# Side-chain requirements for a nanobody against thioredoxin domain-containing protein 17

A histidine near the N-terminus of thioredoxin domain-containing protein 17 marks the site considered here. It lies on a strand, with acidic residues to one side and a helix bearing phenylalanine and lysines nearby. All structures and effects on binding described below are computed, not measured.

Target sequence: MVIKHHVEGYDNFRKFIDKFDSKGQVVHVYFCGSKLENGESWCDDCERAKPVIQQELEKADPNSHFVYVEVGDRPTWKDPNCPFRKDPKTKLMVLPTIVRWKCPQRLEGEQCEKPELVNMLFSEED

Starting nanobody: QVQLVETGGGLVQAGGSLRLSCAASGRTASRYSMAWFRQAPGTEREFVALINRRGSTLYADSVKGRFVISRDNDKNMAYLQMNSLKSEDTAIYYCGAIAVLYVAPDYVGKFVDYWGQGTQVTVSS

Both chains are numbered sequentially, without antibody numbering. The nanobody's CDR3 runs along the target strand, where L101 and Y102 form backbone hydrogen bonds with target H6. Binder Y107 and F111 meet target F20, while R53 and R54 of CDR2 pair with target E8. All substitutions are in the nanobody, and each mutant is compared with the parent sequence, the best design up to that point.

## 1. M34I

Under M34I, the interface is predicted to become stronger. Neither side chain at this CDR1 position makes lasting contact with the target, so the contacts do not explain the gain. The β-branched isoleucine may act indirectly, by supporting the loops. M34I enters the parent sequence.

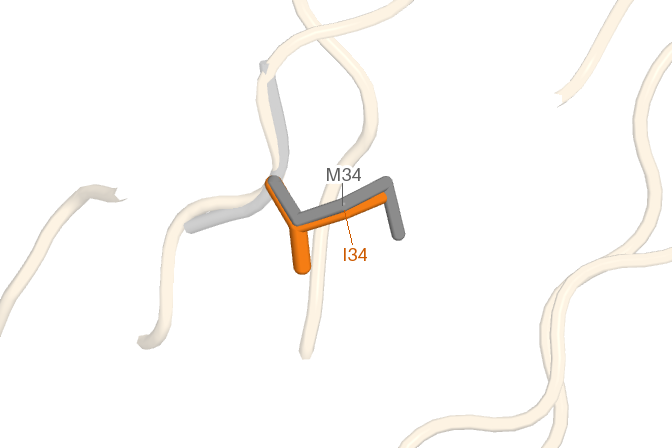
The M34I site, with no target residue near enough to draw; close-ups show old side chains in gray, new ones in orange and target residues in blue. These views use one predicted model apiece and draw its polar contacts as dashes; the description keeps to bonds found in a majority of the models.

## 2. I34M, L101P and A104G

With I34M, L101P and A104G in place, predicted binding is far weaker than for the parent sequence, and the complex cannot be modelled reliably. Proline lacks an amide hydrogen and restricts the backbone, which plausibly disrupts the pairing of binder position 101 with target H6. The added flexibility of G104 and the reversion at 34 may also contribute.

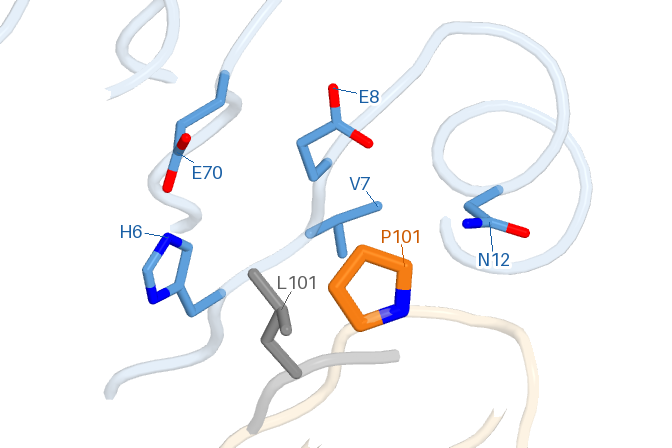
L101P laid onto the parent's pose, near target H6, V7, E8, N12 and E70.

## 3. I98L and A104D

The mutant carrying I98L and A104D is predicted to bind more tightly than the parent sequence. Binder position 98 stays out of contact. D104 keeps alanine's backbone hydrogen bond to target H5, adds backbone pairing with target K4 and rests against target I3, which binder Y107 now also reaches. This extension along the strand may outweigh the contacts binder V100 and Y102 lose with target F16 and H6, respectively, although neither substitution is isolated. Both are carried forward.

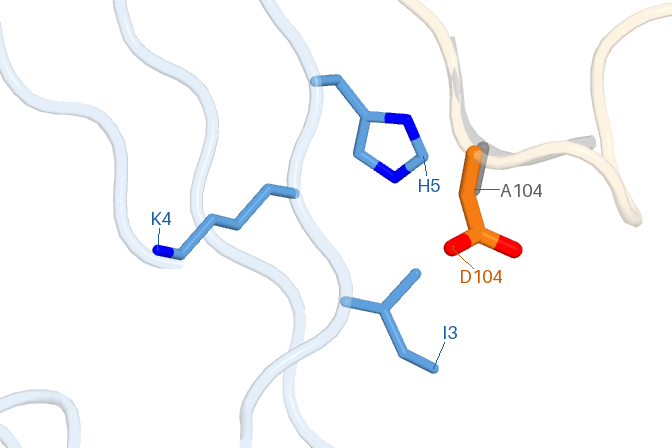
A104D beside target I3, K4 and H5.

## 4. R53G, D104G and F111S

For R53G, D104G and F111S together, predicted binding deteriorates sharply. The pose shifts, and G53 loses arginine's salt bridge to target E8. G104 keeps the backbone bonds but leaves target I3. Where F111 covered target F16, K19 and F20, serine only grazes F16. Both charge pairing and nonpolar burial are reduced, and their shares cannot be separated.

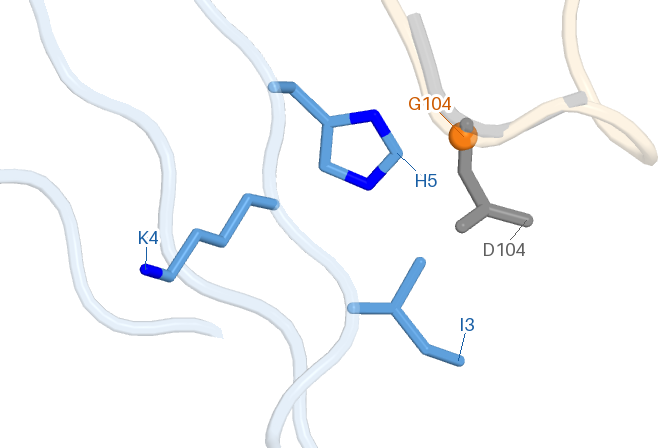
D104G beside target I3, K4 and H5.

## 5. Y102D and Y107H

Under Y102D and Y107H, the modelled interface becomes much weaker. D102 still pairs with the backbone of target H6 but loses tyrosine's contact with target K4 and H5. Binder Y107 spanned target I3, H5, F20 and H65, whereas histidine reaches only F20. Smaller, more polar side chains probably leave this surface poorly covered.

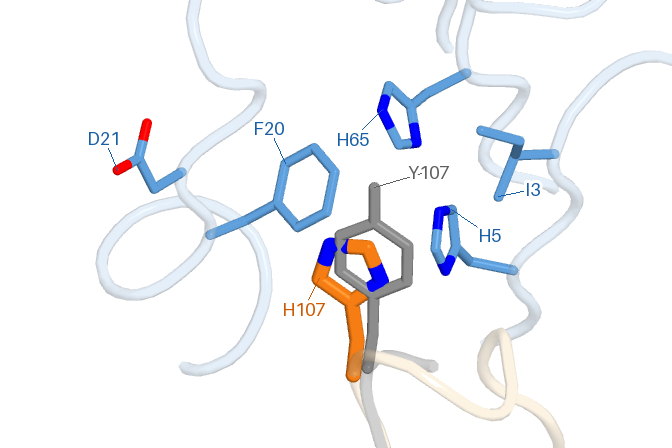
Y107H with target I3, H5, F20, D21 and H65.

## 6. R54N and Y107N

With R54N and Y107N in place, binding is expected to be far weaker, and no dependable arrangement of the complex emerges. Neutral asparagine cannot reproduce the salt bridges from binder R54 to target E8 and E70. At 107 it offers little nonpolar surface to target F20. Either change could account for the result.

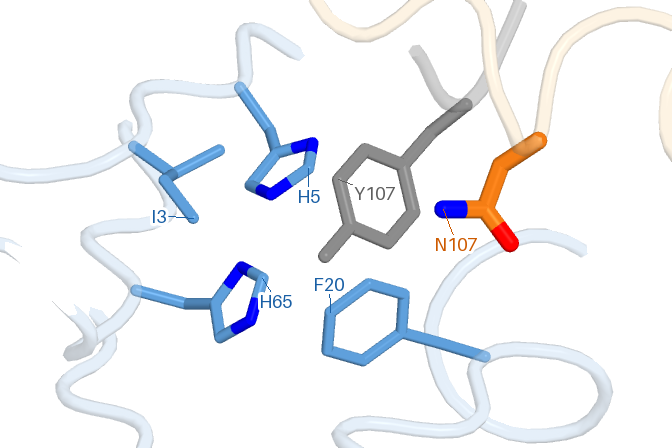
Y107N with target I3, H5, F20 and H65.

## 7. R53Y, L101K and D104G

The R53Y, L101K and D104G mutant is predicted to bind much less tightly than the parent sequence. Y53 trades a salt bridge to target E8 for a hydrogen bond, and G104 gives up target I3. K101 retains the contacts with target H6 and gains salt bridges to target E8 and E70, but binder R54 loses E70. The lysine may therefore be competing for an acidic patch that CDR2 already serves.

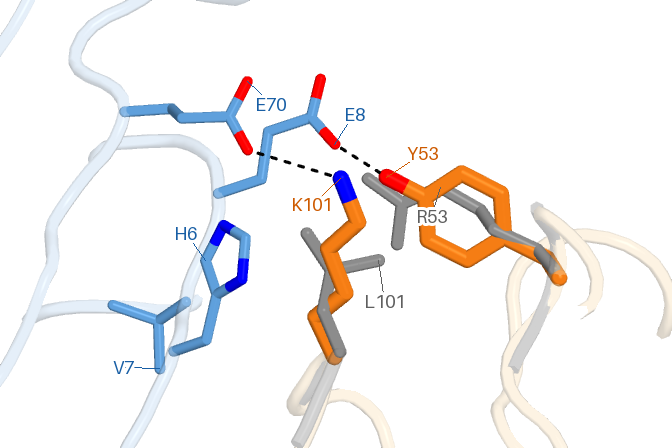
L101K and R53Y with target H6, V7, E8 and E70.

## 8. L101E and D104T

For L101E with D104T, predicted binding falls steeply, leaving the pose uncertain. Glutamate replaces the leucine that lay against target H6 and would bring negative charge close to target E8 and E70. Repulsion is a reasonable inference, though T104 may also disturb the strand contacts made by aspartate.

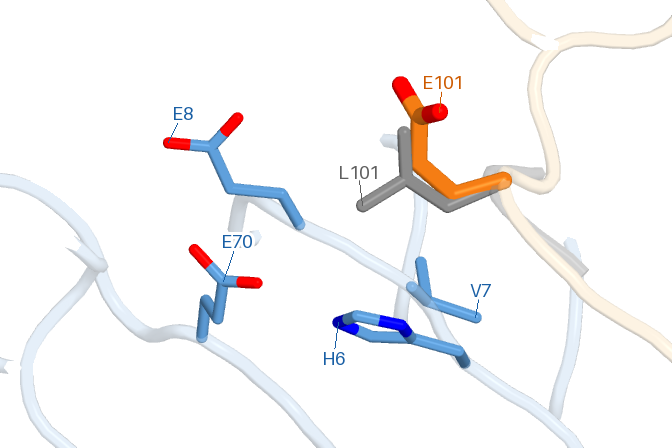
L101E laid onto the parent's pose, near target H6, V7, E8 and E70.

## 9. Y102Q

Under Y102Q alone, the interface is predicted to weaken. Glutamine preserves the backbone bond to target H6 but loses the ring's contact with target K4 and H5. Nearby, binder D104 no longer pairs with target K4, and binder V103 moves from target F16 to H5. The tyrosine thus appears both to cover the strand and to position its neighbours.

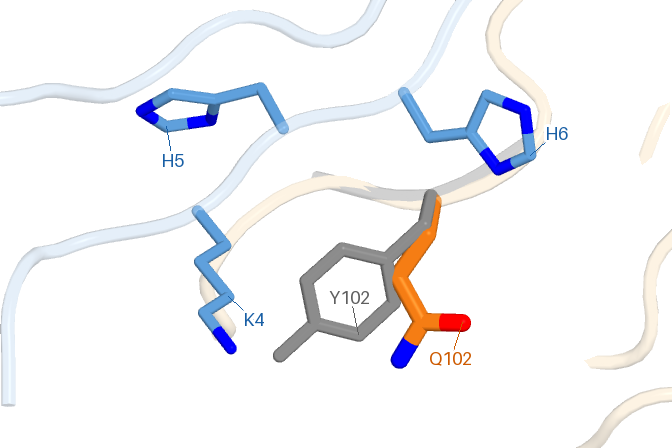
Y102Q beside target K4, H5 and H6.

## 10. R53K, V100T and L101Y

With R53K, V100T and L101Y in place, computed binding is far weaker and the nanobody has no reliable placement. Lysine keeps the charge that faced target E8 but has a shorter reach. Threonine introduces a hydroxyl where valine met target V7, and tyrosine adds bulk beside target H6. The responsible substitution cannot be identified.

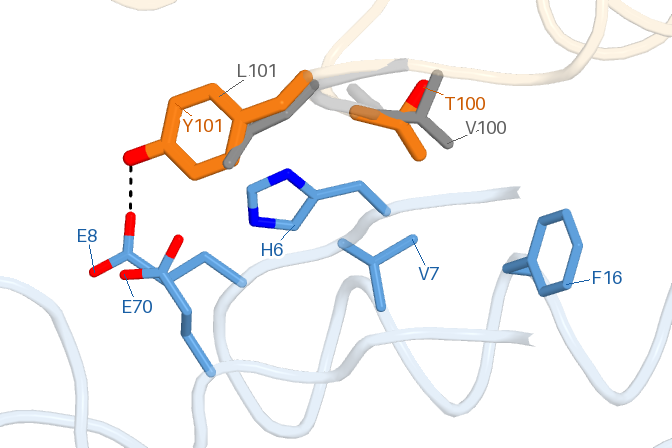
L101Y and V100T with target H6, V7, E8, F16 and E70.

## 11. L98A, L101P and Y107D

The L98A, L101P and Y107D mutant is expected to bind much less tightly than the parent sequence, again without a trustworthy pose. Proline probably compromises pairing with target H6, while aspartate places a charge where tyrosine covered target H5 and F20. Binder L98 had no stable target contact, so any effect of shortening it is likely indirect.

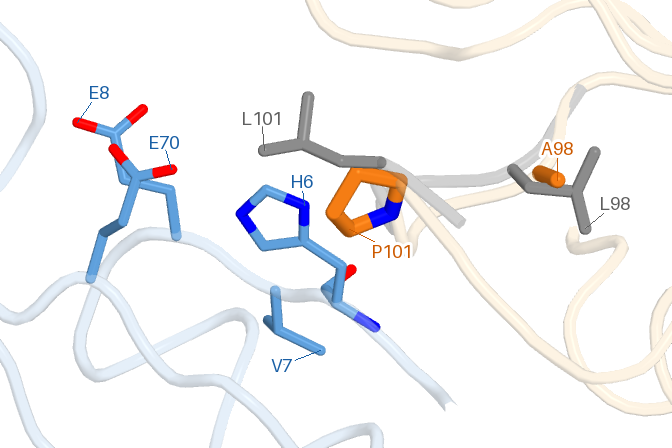
L101P and L98A laid onto the parent's pose, with target H6, V7, E8 and E70.

## 12. T28N, L58E and Y107I

For T28N, L58E and Y107I together, predicted binding improves over the parent sequence. Positions 28 in CDR1 and 58 in CDR2 remain out of contact. I107 keeps target H5 and F20 while releasing target I3 and H65, and binder V100 regains target F16. Binder Y102 loses target H5, and D104 loses its pairing with target K4. A compact hydrophobic residue may let the loop settle more favourably, but the gain belongs to the set. All three substitutions enter the parent sequence.

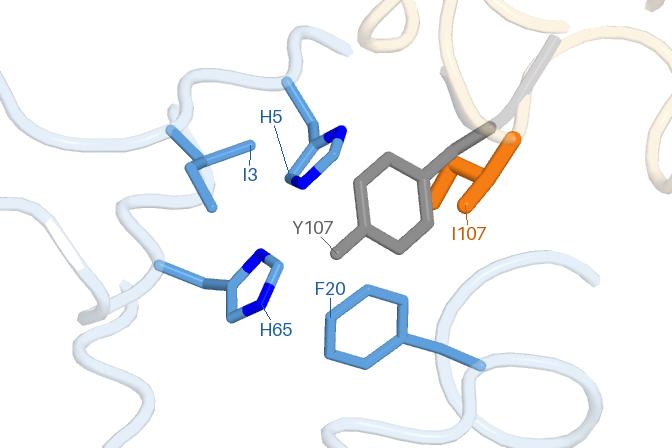
Y107I with target I3, H5, F20 and H65.

## 13. L101R and I107Y

Under L101R and I107Y, the predicted interface becomes much weaker. R101 keeps target H6 and forms salt bridges with target E8 and E70, and Y107 recovers its broader footprint, while binder V100 loses target F16. These contacts do not readily explain so large a decline. As with lysine, new salt bridges from position 101 do not ensure a better design.

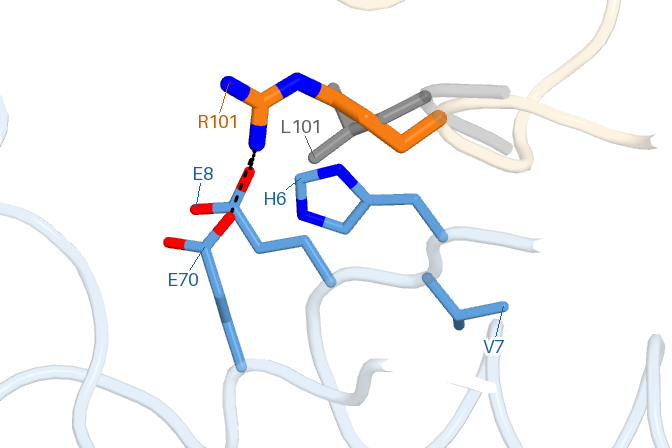
L101R with target H6, V7, E8 and E70.

## 14. I107S

With I107S in place, predicted binding is far weaker than for the parent sequence. Serine loses isoleucine's hold on target H5 and F20. Hydrogen bonds from binder D104 to target H5 and from binder K110 to target K19 also disappear, despite a new salt bridge between binder D113 and target K19. This single substitution suggests that nonpolar bulk at 107 anchors the surrounding loop.

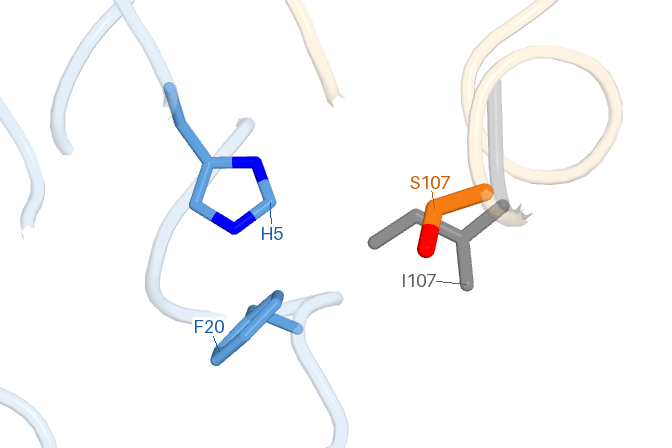
I107S beside target H5 and F20.

## 15. I107L

The I107L mutant is predicted to bind less tightly than the parent sequence, though the loss is smaller than with serine. Leucine only brushes target H5, F20 and H65, and binder V103 shifts from target F16 to H5. Because leucine and isoleucine are isomers, the difference points to shape as well as hydrophobicity.

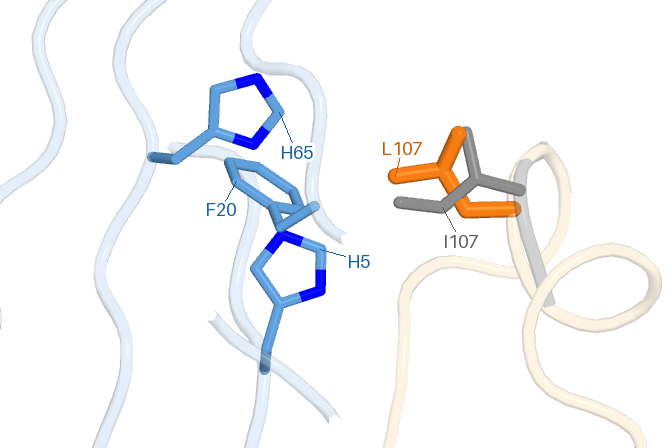
I107L with target H5, F20 and H65.

## 16. L101F

For L101F, predicted binding deteriorates greatly. Phenylalanine preserves the contacts with target H6 and additionally touches target E8. Elsewhere, binder V100 loses target F16, and binder D104 and I107 both lose target H5. The larger ring may fit locally only by unsettling the rest of CDR3.

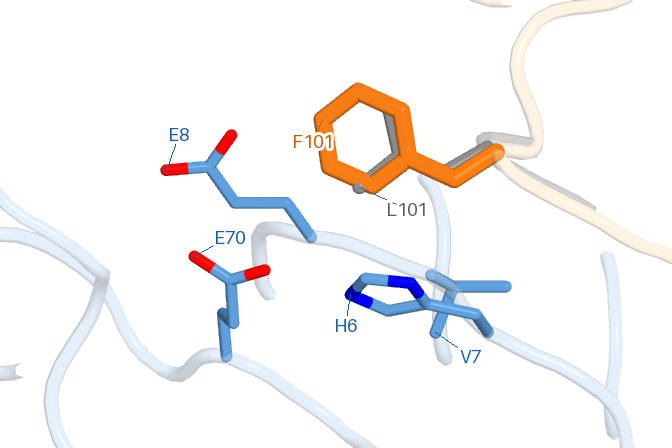
L101F with target H6, V7, E8 and E70.

## What the target asks of a binder

The best design overall is mutant 12, which carries T28N, M34I, L58E, I98L, A104D and Y107I. Its interface is modelled with confidence, and its predicted binding is far stronger than that of the starting nanobody.

Final sequence: QVQLVETGGGLVQAGGSLRLSCAASGRNASRYSIAWFRQAPGTEREFVALINRRGSTEYADSVKGRFVISRDNDKNMAYLQMNSLKSEDTAIYYCGALAVLYVDPDIVGKFVDYWGQGTQVTVSS

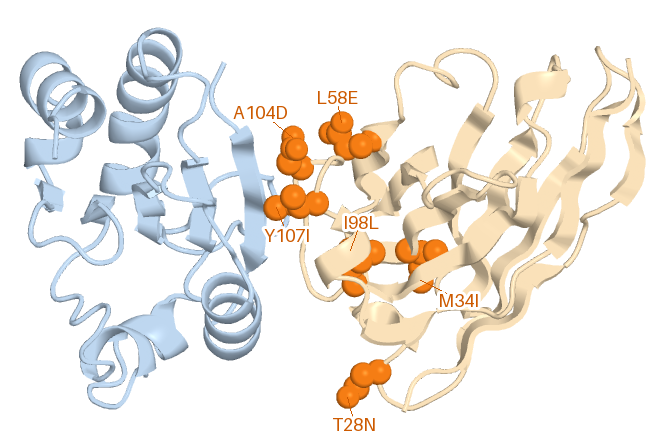
The final complex, with the target in pale blue, the binder in pale orange and side chains that differ from the start as orange spheres.

The predictions favour a CDR3 that pairs with the backbone of target H6 through binder positions 101 and 102. Leucine is preferred at 101, where every mutant with a proline, charged or aromatic replacement fares much worse, although only phenylalanine is tested alone. Tyrosine suits 102, lying over target K4. Aspartate at 104 accompanies an improvement and meets target I3 and H5.

Beside the strand, the predictions favour well-fitted nonpolar side chains. Binder V100, V103 and F111 gather around target F16, and I107 spans target H5 and F20. Isoleucine outperforms both leucine and serine at 107, and tyrosine is also accommodated. At the margins, binder R53 and R54 pair with target E8 and E70, respectively, and binder D113 with target K15. Retaining these arginines appears prudent, though they are only ever replaced alongside other residues.

The changes to avoid are small polar residues at 102, 107 and probably 111, and added bulk or charge at 101. New local contacts offer little predicted benefit when the loop loses its fit against target H5 and F16.